User: How can a nanobody grip a site made largely of loops, where exposed backbone needs hydrogen-bond partners and greasy side chains need cover? The target is RNA polymerase subunit sigma-70 from an unclassified Streptomyces, possibly just one domain.

Target: MATGDDDGLLAVLDPDVMARSGAAVTTGAAAVARGASSYAHLAAAARPALVDGATGLVVLVDGRVERALAFTFVGGGRIALIDVTSDPGRLSQLNVTLPWFRN

Starting nanobody: QVQLQESGGGLVQAGSSLRLACAATGSIKNIQQMGWYRQAPGKQRGMVAIINSVGDTKYADSVKGRFTISRDNAKNTVYLQMNSLKPEDTATYYCHALKLGYGRGSRGSQDYWGQGTQVTVSS

Backbone model:
Amino acid sequence: MATGDDDGLLAVLDPDVMARSGAAVTTGAAAVARGASSYAHLAAAARPALVDGATGLVVLVDGRVERALAFTFVGGGRIALIDVTSDPGRLSQLNVTLPWFRN
Amino acid sequence: QVQLQESGGGLVQAGSSLRLACAATGSIKNIQQMGWYRQAPGKQRGMVAIINSVGDTKYADSVKGRFTISRDNAKNTVYLQMNSLKPEDTATYYCHALKLGYGRGSRGSQDYWGQGTQVTVSS
Repeated sequence: MATGDDDGLLAVLDPDVMARSGAAVTTGAAAVARGASSYAHLAAAARPALVDGATGLVVLVDGRVERALAFTFVGGGRIALIDVTSDPGRLSQLNVTLPWFRN
Repeated sequence: QVQLQESGGGLVQAGSSLRLACAATGSIKNIQQMGWYRQAPGKQRGMVAIINSVGDTKYADSVKGRFTISRDNAKNTVYLQMNSLKPEDTATYYCHALKLGYGRGSRGSQDYWGQGTQVTVSS
């Protein structure tokens, strides 16, 4: 399916996962996976990262980081918390480590 | 914002070694990648060696086994150890740093270059 990352994400989410973005909170694996599907158009722009030491992703737009996701895991390796940062002031304060090469 | 200062270039005979250094100063938080590029007259600037923030390295095929990039995070300095130098290695060597922009509408360069240091390898 063109949104295959949605199915893969659901398989790794804790049933009670929480996604935080500013004041907005989404709870539950199905709800979080549906929310992620609405951002499927950004999947090609997502790249692995460590975000303040946590496993995560960054989203690049025009070569610049516009969004960062940090994952918190529970036993069994499932994601229990997704912290989404998109505010420019808060993004600039993150310590981001990239395990890939640009170019 | 980021200033890069190269040192260690020079004129040497084939088979010799040189060590280049590149010190980064200024707004150096979250530099994600540093490396060395070279440009000989009439040629395009090409990658020689790069190192990322997790310490992985990548080399041009022409220098593998002879050149080694390393990083001293405490000094924000990268080094290029160049062994078994050949006349074909003659070029201006430029240090490069990648500092990604963060946030919607962020401005400024993400690519920073040193002034270059000349390496000349005679037969």

Model: In the starting model, the binder's CDR1 and CDR2 loops follow the target's Gln93 to Arg102 stretch, while CDR3 pairs with the strand around target Val65. Numbering is sequential along each chain, not an antibody scheme. All structures and outcomes here are computed, and none is measured.

User: How do the binder swaps Q33N and V54G alter recognition?

Model: Predicted recognition worsens sharply. CDR1's Gln33 touched target Phe101 and hydrogen-bonded to Arg102's backbone, while CDR2's Val54 covered target Pro99. Shorter residues may fall short, but no reliable pose emerges to check.

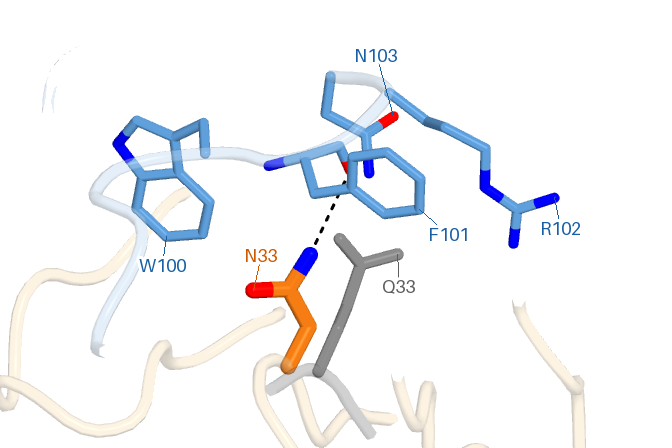
Q33N near target Phe101 and Arg102, with the old side chain gray, the new orange and target residues blue. Here and below, any dashes link polar atoms that lie close in one sampled model; the description keeps to bonds found in a majority of the models.

User: Do L98F and R107Q, both in CDR3, improve recognition?

Model: Yes, predicted recognition improves, making this the running best. Binder Phe98 keeps leucine's contact with target Arg102 and also reaches target Leu98, while position 107 still only grazes target Arg64. The broader ring plausibly helps, though neither swap is isolated.

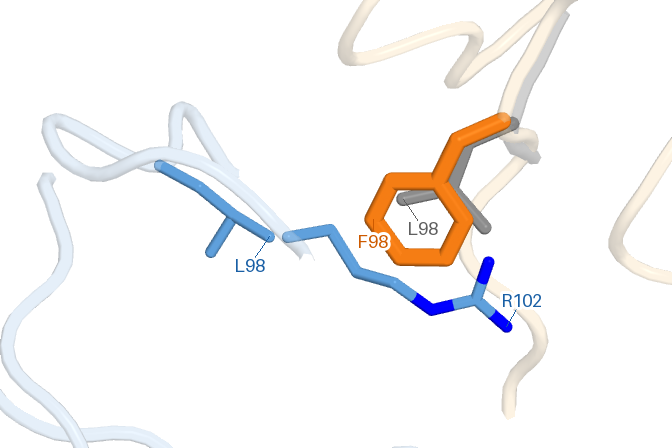
L98F beside target Leu98 and Arg102.

User: Will the target be bound less tightly after N52I and Q110Y?

Model: Yes, far less tightly, the model predicts. In CDR2, Ile52 lies against target Pro99 to Phe101 but cannot make asparagine's hydrogen bond to Trp100's backbone. In CDR3, Tyr110 loses glutamine's hold on target Gly63 and Arg64.

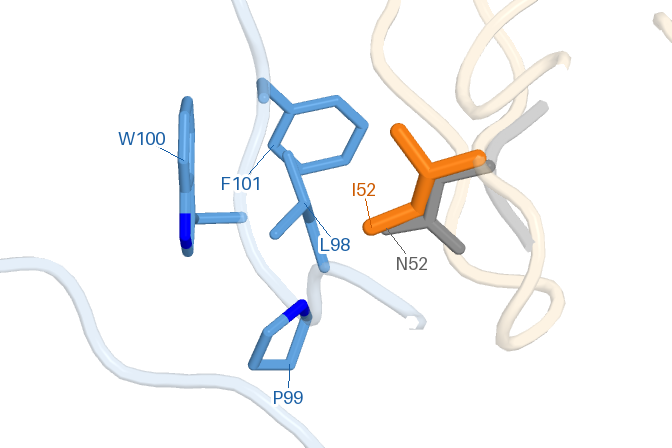
N52I beside target Pro99, Trp100 and Phe101.

User: Is binding diminished with K29F and G103P?

Model: Yes, predicted binding is diminished. CDR1's Phe29 trades lysine's bond to target Ser92's backbone for packing along Gln93 to Asn95. CDR3's Pro103 touches target Val65 but loses glycine's backbone pairing with it, probably because proline has no amide hydrogen.

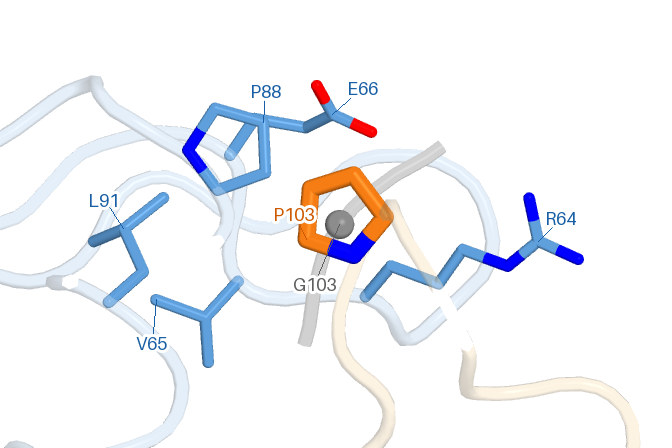
G103P near target Val65, Glu66 and Pro88.

User: Rank Q33W with I50E against the running best.

Model: The running best is predicted to bind more strongly. Trp33 spreads over target Trp100 to Arg102 but drops glutamine's backbone bond. CDR2's Glu50 still meets target Phe101, whose ring probably suits isoleucine better than a charge.

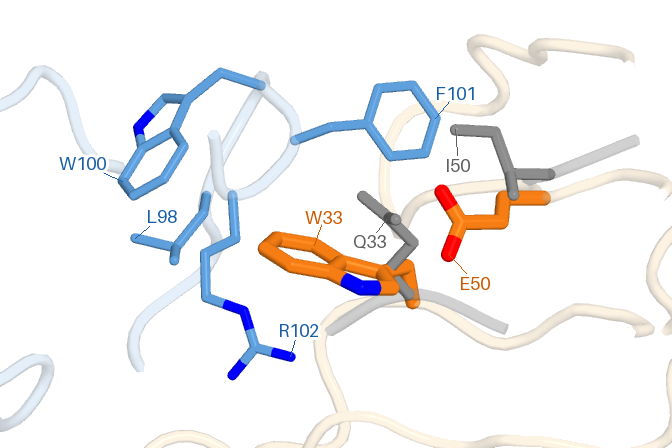
Q33W and I50E near target Trp100, Phe101 and Arg102.

User: How do Q33L and S53D alter recognition?

Model: Predicted recognition becomes much worse, with no dependable pose. Leucine cannot supply Gln33's side-chain hydrogen bond, and aspartate puts a charge where CDR2's Ser53 bonded to target Leu98's backbone. Either could be responsible.

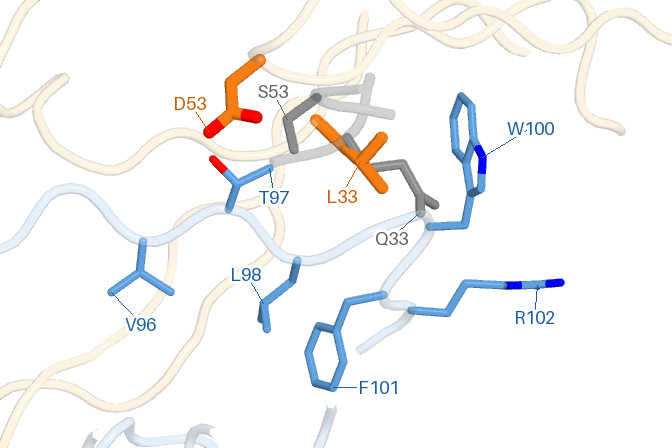
Q33L and S53D near target Leu98, Phe101 and Arg102.

User: Do F98N and D111Q improve recognition?

Model: No, predicted recognition falls steeply, and the binder's placement is uncertain. The swaps remove both the ring that lay against target Arg102 and the CDR3 charge that formed a salt bridge with it.

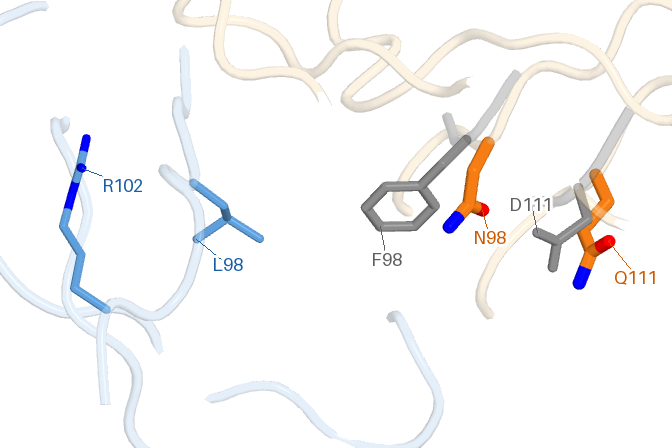
F98N and D111Q near target Leu98 and Arg102.

User: Will the target be bound less tightly after Q32I and F98E?

Model: Yes, much less tightly in the prediction. Binder Glu98 gains a salt bridge to target Arg102 but leaves target Leu98. CDR1's Ile32 touches both, yet forfeits glutamine's bonds to the backbone of target Val96 and Leu98. The new charge pair apparently cannot compensate.

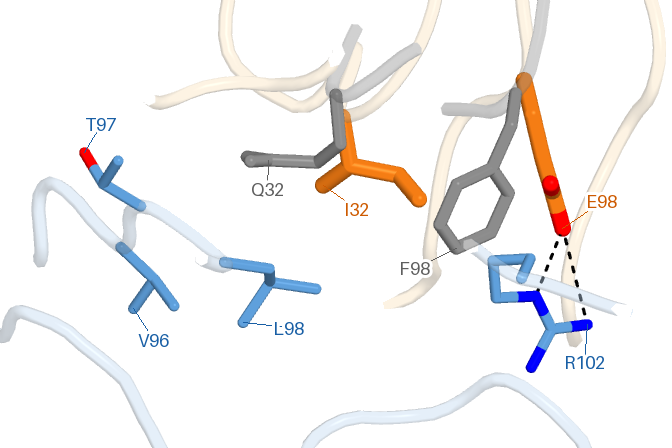
Q32I and F98E near target Val96, Leu98 and Arg102.

User: Is binding diminished with Q33Y and Q110T?

Model: Yes, predicted binding is greatly diminished. Tyr33 preserves glutamine's contacts with target Phe101 and Arg102, but neighbouring CDR2 loses its backbone bonds, perhaps through crowding. The shorter Thr110 merely brushes target Gly63, losing the hydrogen bond there.

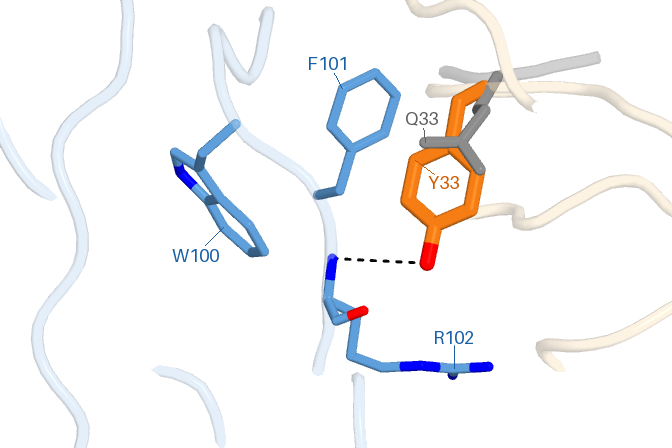
Q33Y beside target Trp100, Phe101 and Arg102.

User: Rank the CDR3 swaps L100I and R104S against the running best.

Model: They look equivalent in the prediction, so the running best stays. Ile100 keeps target Val65 and Leu98 but loses Val96. Ser104 replaces arginine's salt bridge to target Glu66 with a hydrogen bond, suggesting the charge is dispensable.

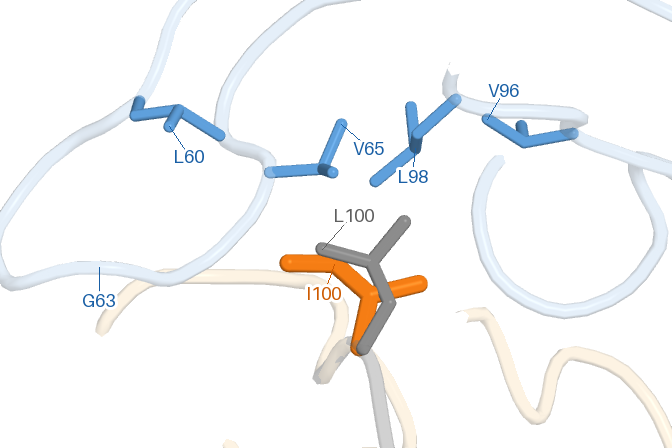
L100I among target Val65, Val96 and Leu98.

User: How do N52H and G103V alter recognition?

Model: Predicted recognition is about unchanged, and neither swap is kept. His52 still touches target Phe101 and moves its backbone bond from Trp100 to Leu98. Val103 retains the pairing with target Val65 while touching Val61, Arg64 and Glu66. Preserved backbone bonding may explain the tolerance.

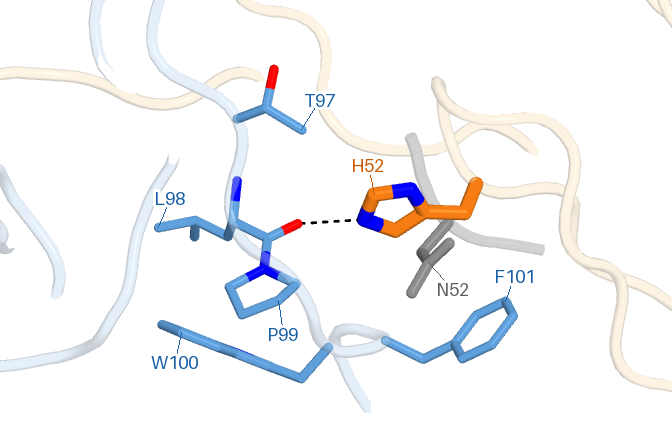
N52H near target Leu98, Trp100 and Phe101.

User: Do F98S and Y102M improve recognition?

Model: No, predicted recognition worsens. Little Ser98 scarcely reaches target Arg102 and loses target Leu98. CDR3's Met102 keeps tyrosine's contacts with target Val65, Leu91 and Val96, but not Ser92. Reduced packing is a likely cause.

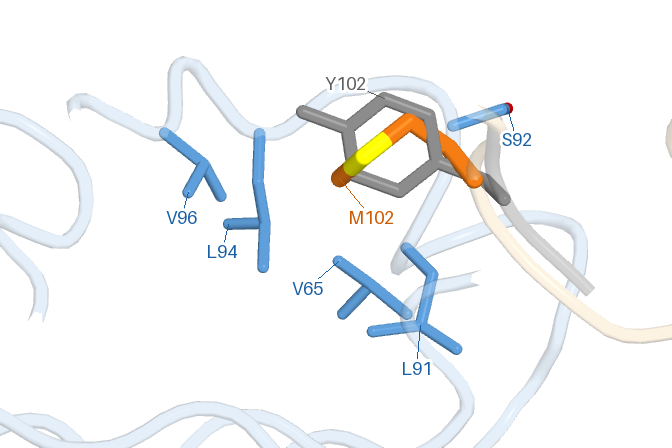
Y102M among target Val65, Leu91, Ser92 and Val96.

User: Will the target be bound less tightly after F98I and L100Q?

Model: Yes, weaker binding is expected. Binder Ile98 keeps target Arg102 but misses target Leu98. Gln100 gains a bond to target Gly63's backbone but loses Val96, and its amide may suit this greasy patch poorly.

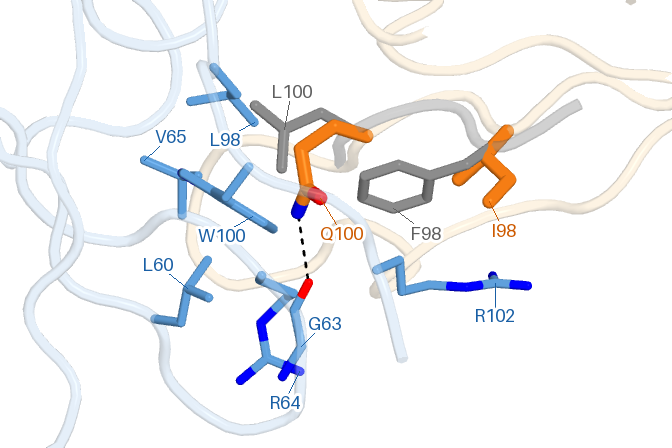
L100Q and F98I near target Gly63, Val65, Leu98 and Arg102.

User: Is binding diminished with Q33M and F98Y?

Model: Yes, predicted binding drops sharply. Methionine lacks the amide that bonded to target Arg102's backbone, and tyrosine adds a hydroxyl to the ring that met target Leu98. With no credible pose, the cause stays unresolved.

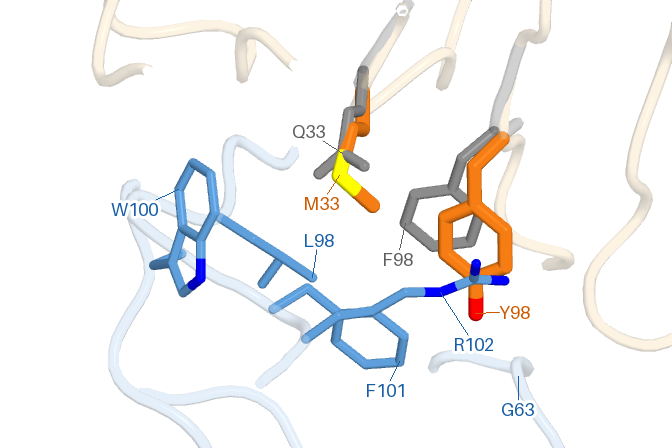
Q33M and F98Y near target Leu98, Phe101 and Arg102.

User: Rank S53A with S106Q against the running best.

Model: This candidate is predicted to bind more strongly and becomes the running best. Ala53 gives up serine's bond to target Leu98's backbone and only skims Thr97 and Leu98. CDR3's position 106 makes no lasting contact before or after. The contacts do not explain the gain.

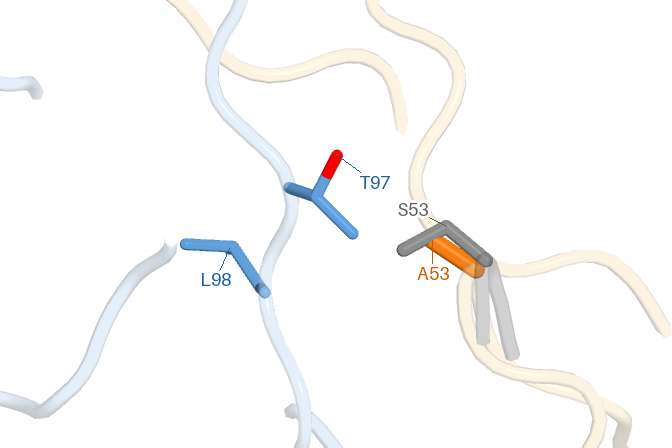
S53A beside target Thr97 and Leu98.

User: How do Y102D and G103M alter recognition?

Model: Predicted recognition worsens. Asp102 abandons tyrosine's largely hydrophobic site around target Val65, Leu91 and Val96, a poor setting for a charge. Met103 only grazes target Arg64, and binder positions 101 and 103 lose their backbone pairing with target Val65.

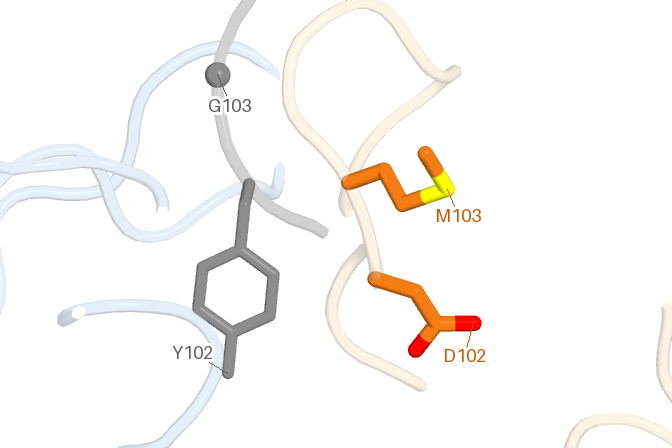
Y102D and G103M, with the old binder laid onto the new pose and no target residue close enough to draw.

User: Do N52V and K58Y improve recognition?

Model: No, predicted recognition is far worse, without a trustworthy pose. Both original CDR2 residues rested on target Phe101. Valine, like isoleucine earlier, cannot make Asn52's bond to the target backbone, though Tyr58 may share the blame.

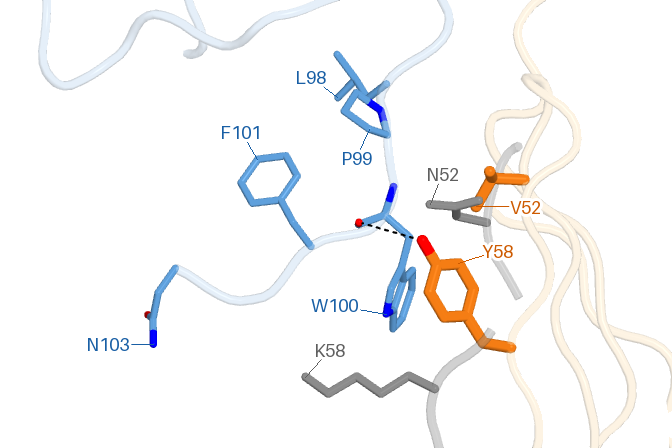
N52V and K58Y near target Trp100 and Phe101.

User: Which design is best overall, and what does this target want?

Model: The best carries L98F, R107Q, S53A and S106Q. It is predicted to bind far better than the start, with a confidently modelled interface.

Final nanobody: QVQLQESGGGLVQAGSSLRLACAATGSIKNIQQMGWYRQAPGKQRGMVAIINAVGDTKYADSVKGRFTISRDNAKNTVYLQMNSLKPEDTATYYCHAFKLGYGRGQQGSQDYWGQGTQVTVSS

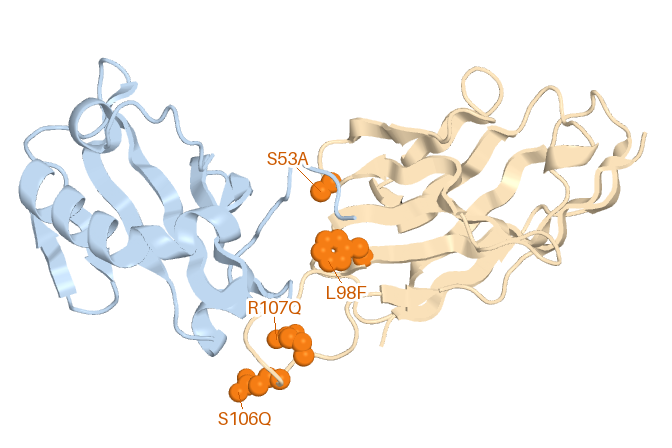
The whole final complex, with the target pale blue, the binder pale orange and changed side chains as orange spheres.

Because the swaps came in pairs, preferences at single positions are inferences. The predictions favor polar side chains that reach the target's backbone: glutamine at binder positions 32, 33 and 110, and asparagine or histidine at 52. They favor binder Phe98 against target Leu98 and Arg102, with binder Asp111 supplying the countercharge. Binder Ile50 covers target Phe101, while binder Tyr102 and leucine or isoleucine at 100 cover the greasy patch around target Val65.

Binder positions 101 and 103 should keep their backbone pairing with that valine, whereas position 53 needs no hydroxyl and 104 seems to need no charge. The predictions discourage proline at 103, charges on hydrophobic patches, replacing Gln33 or Phe98, and trading the glutamines' or Asn52's hydrogen bonds for greasy bulk.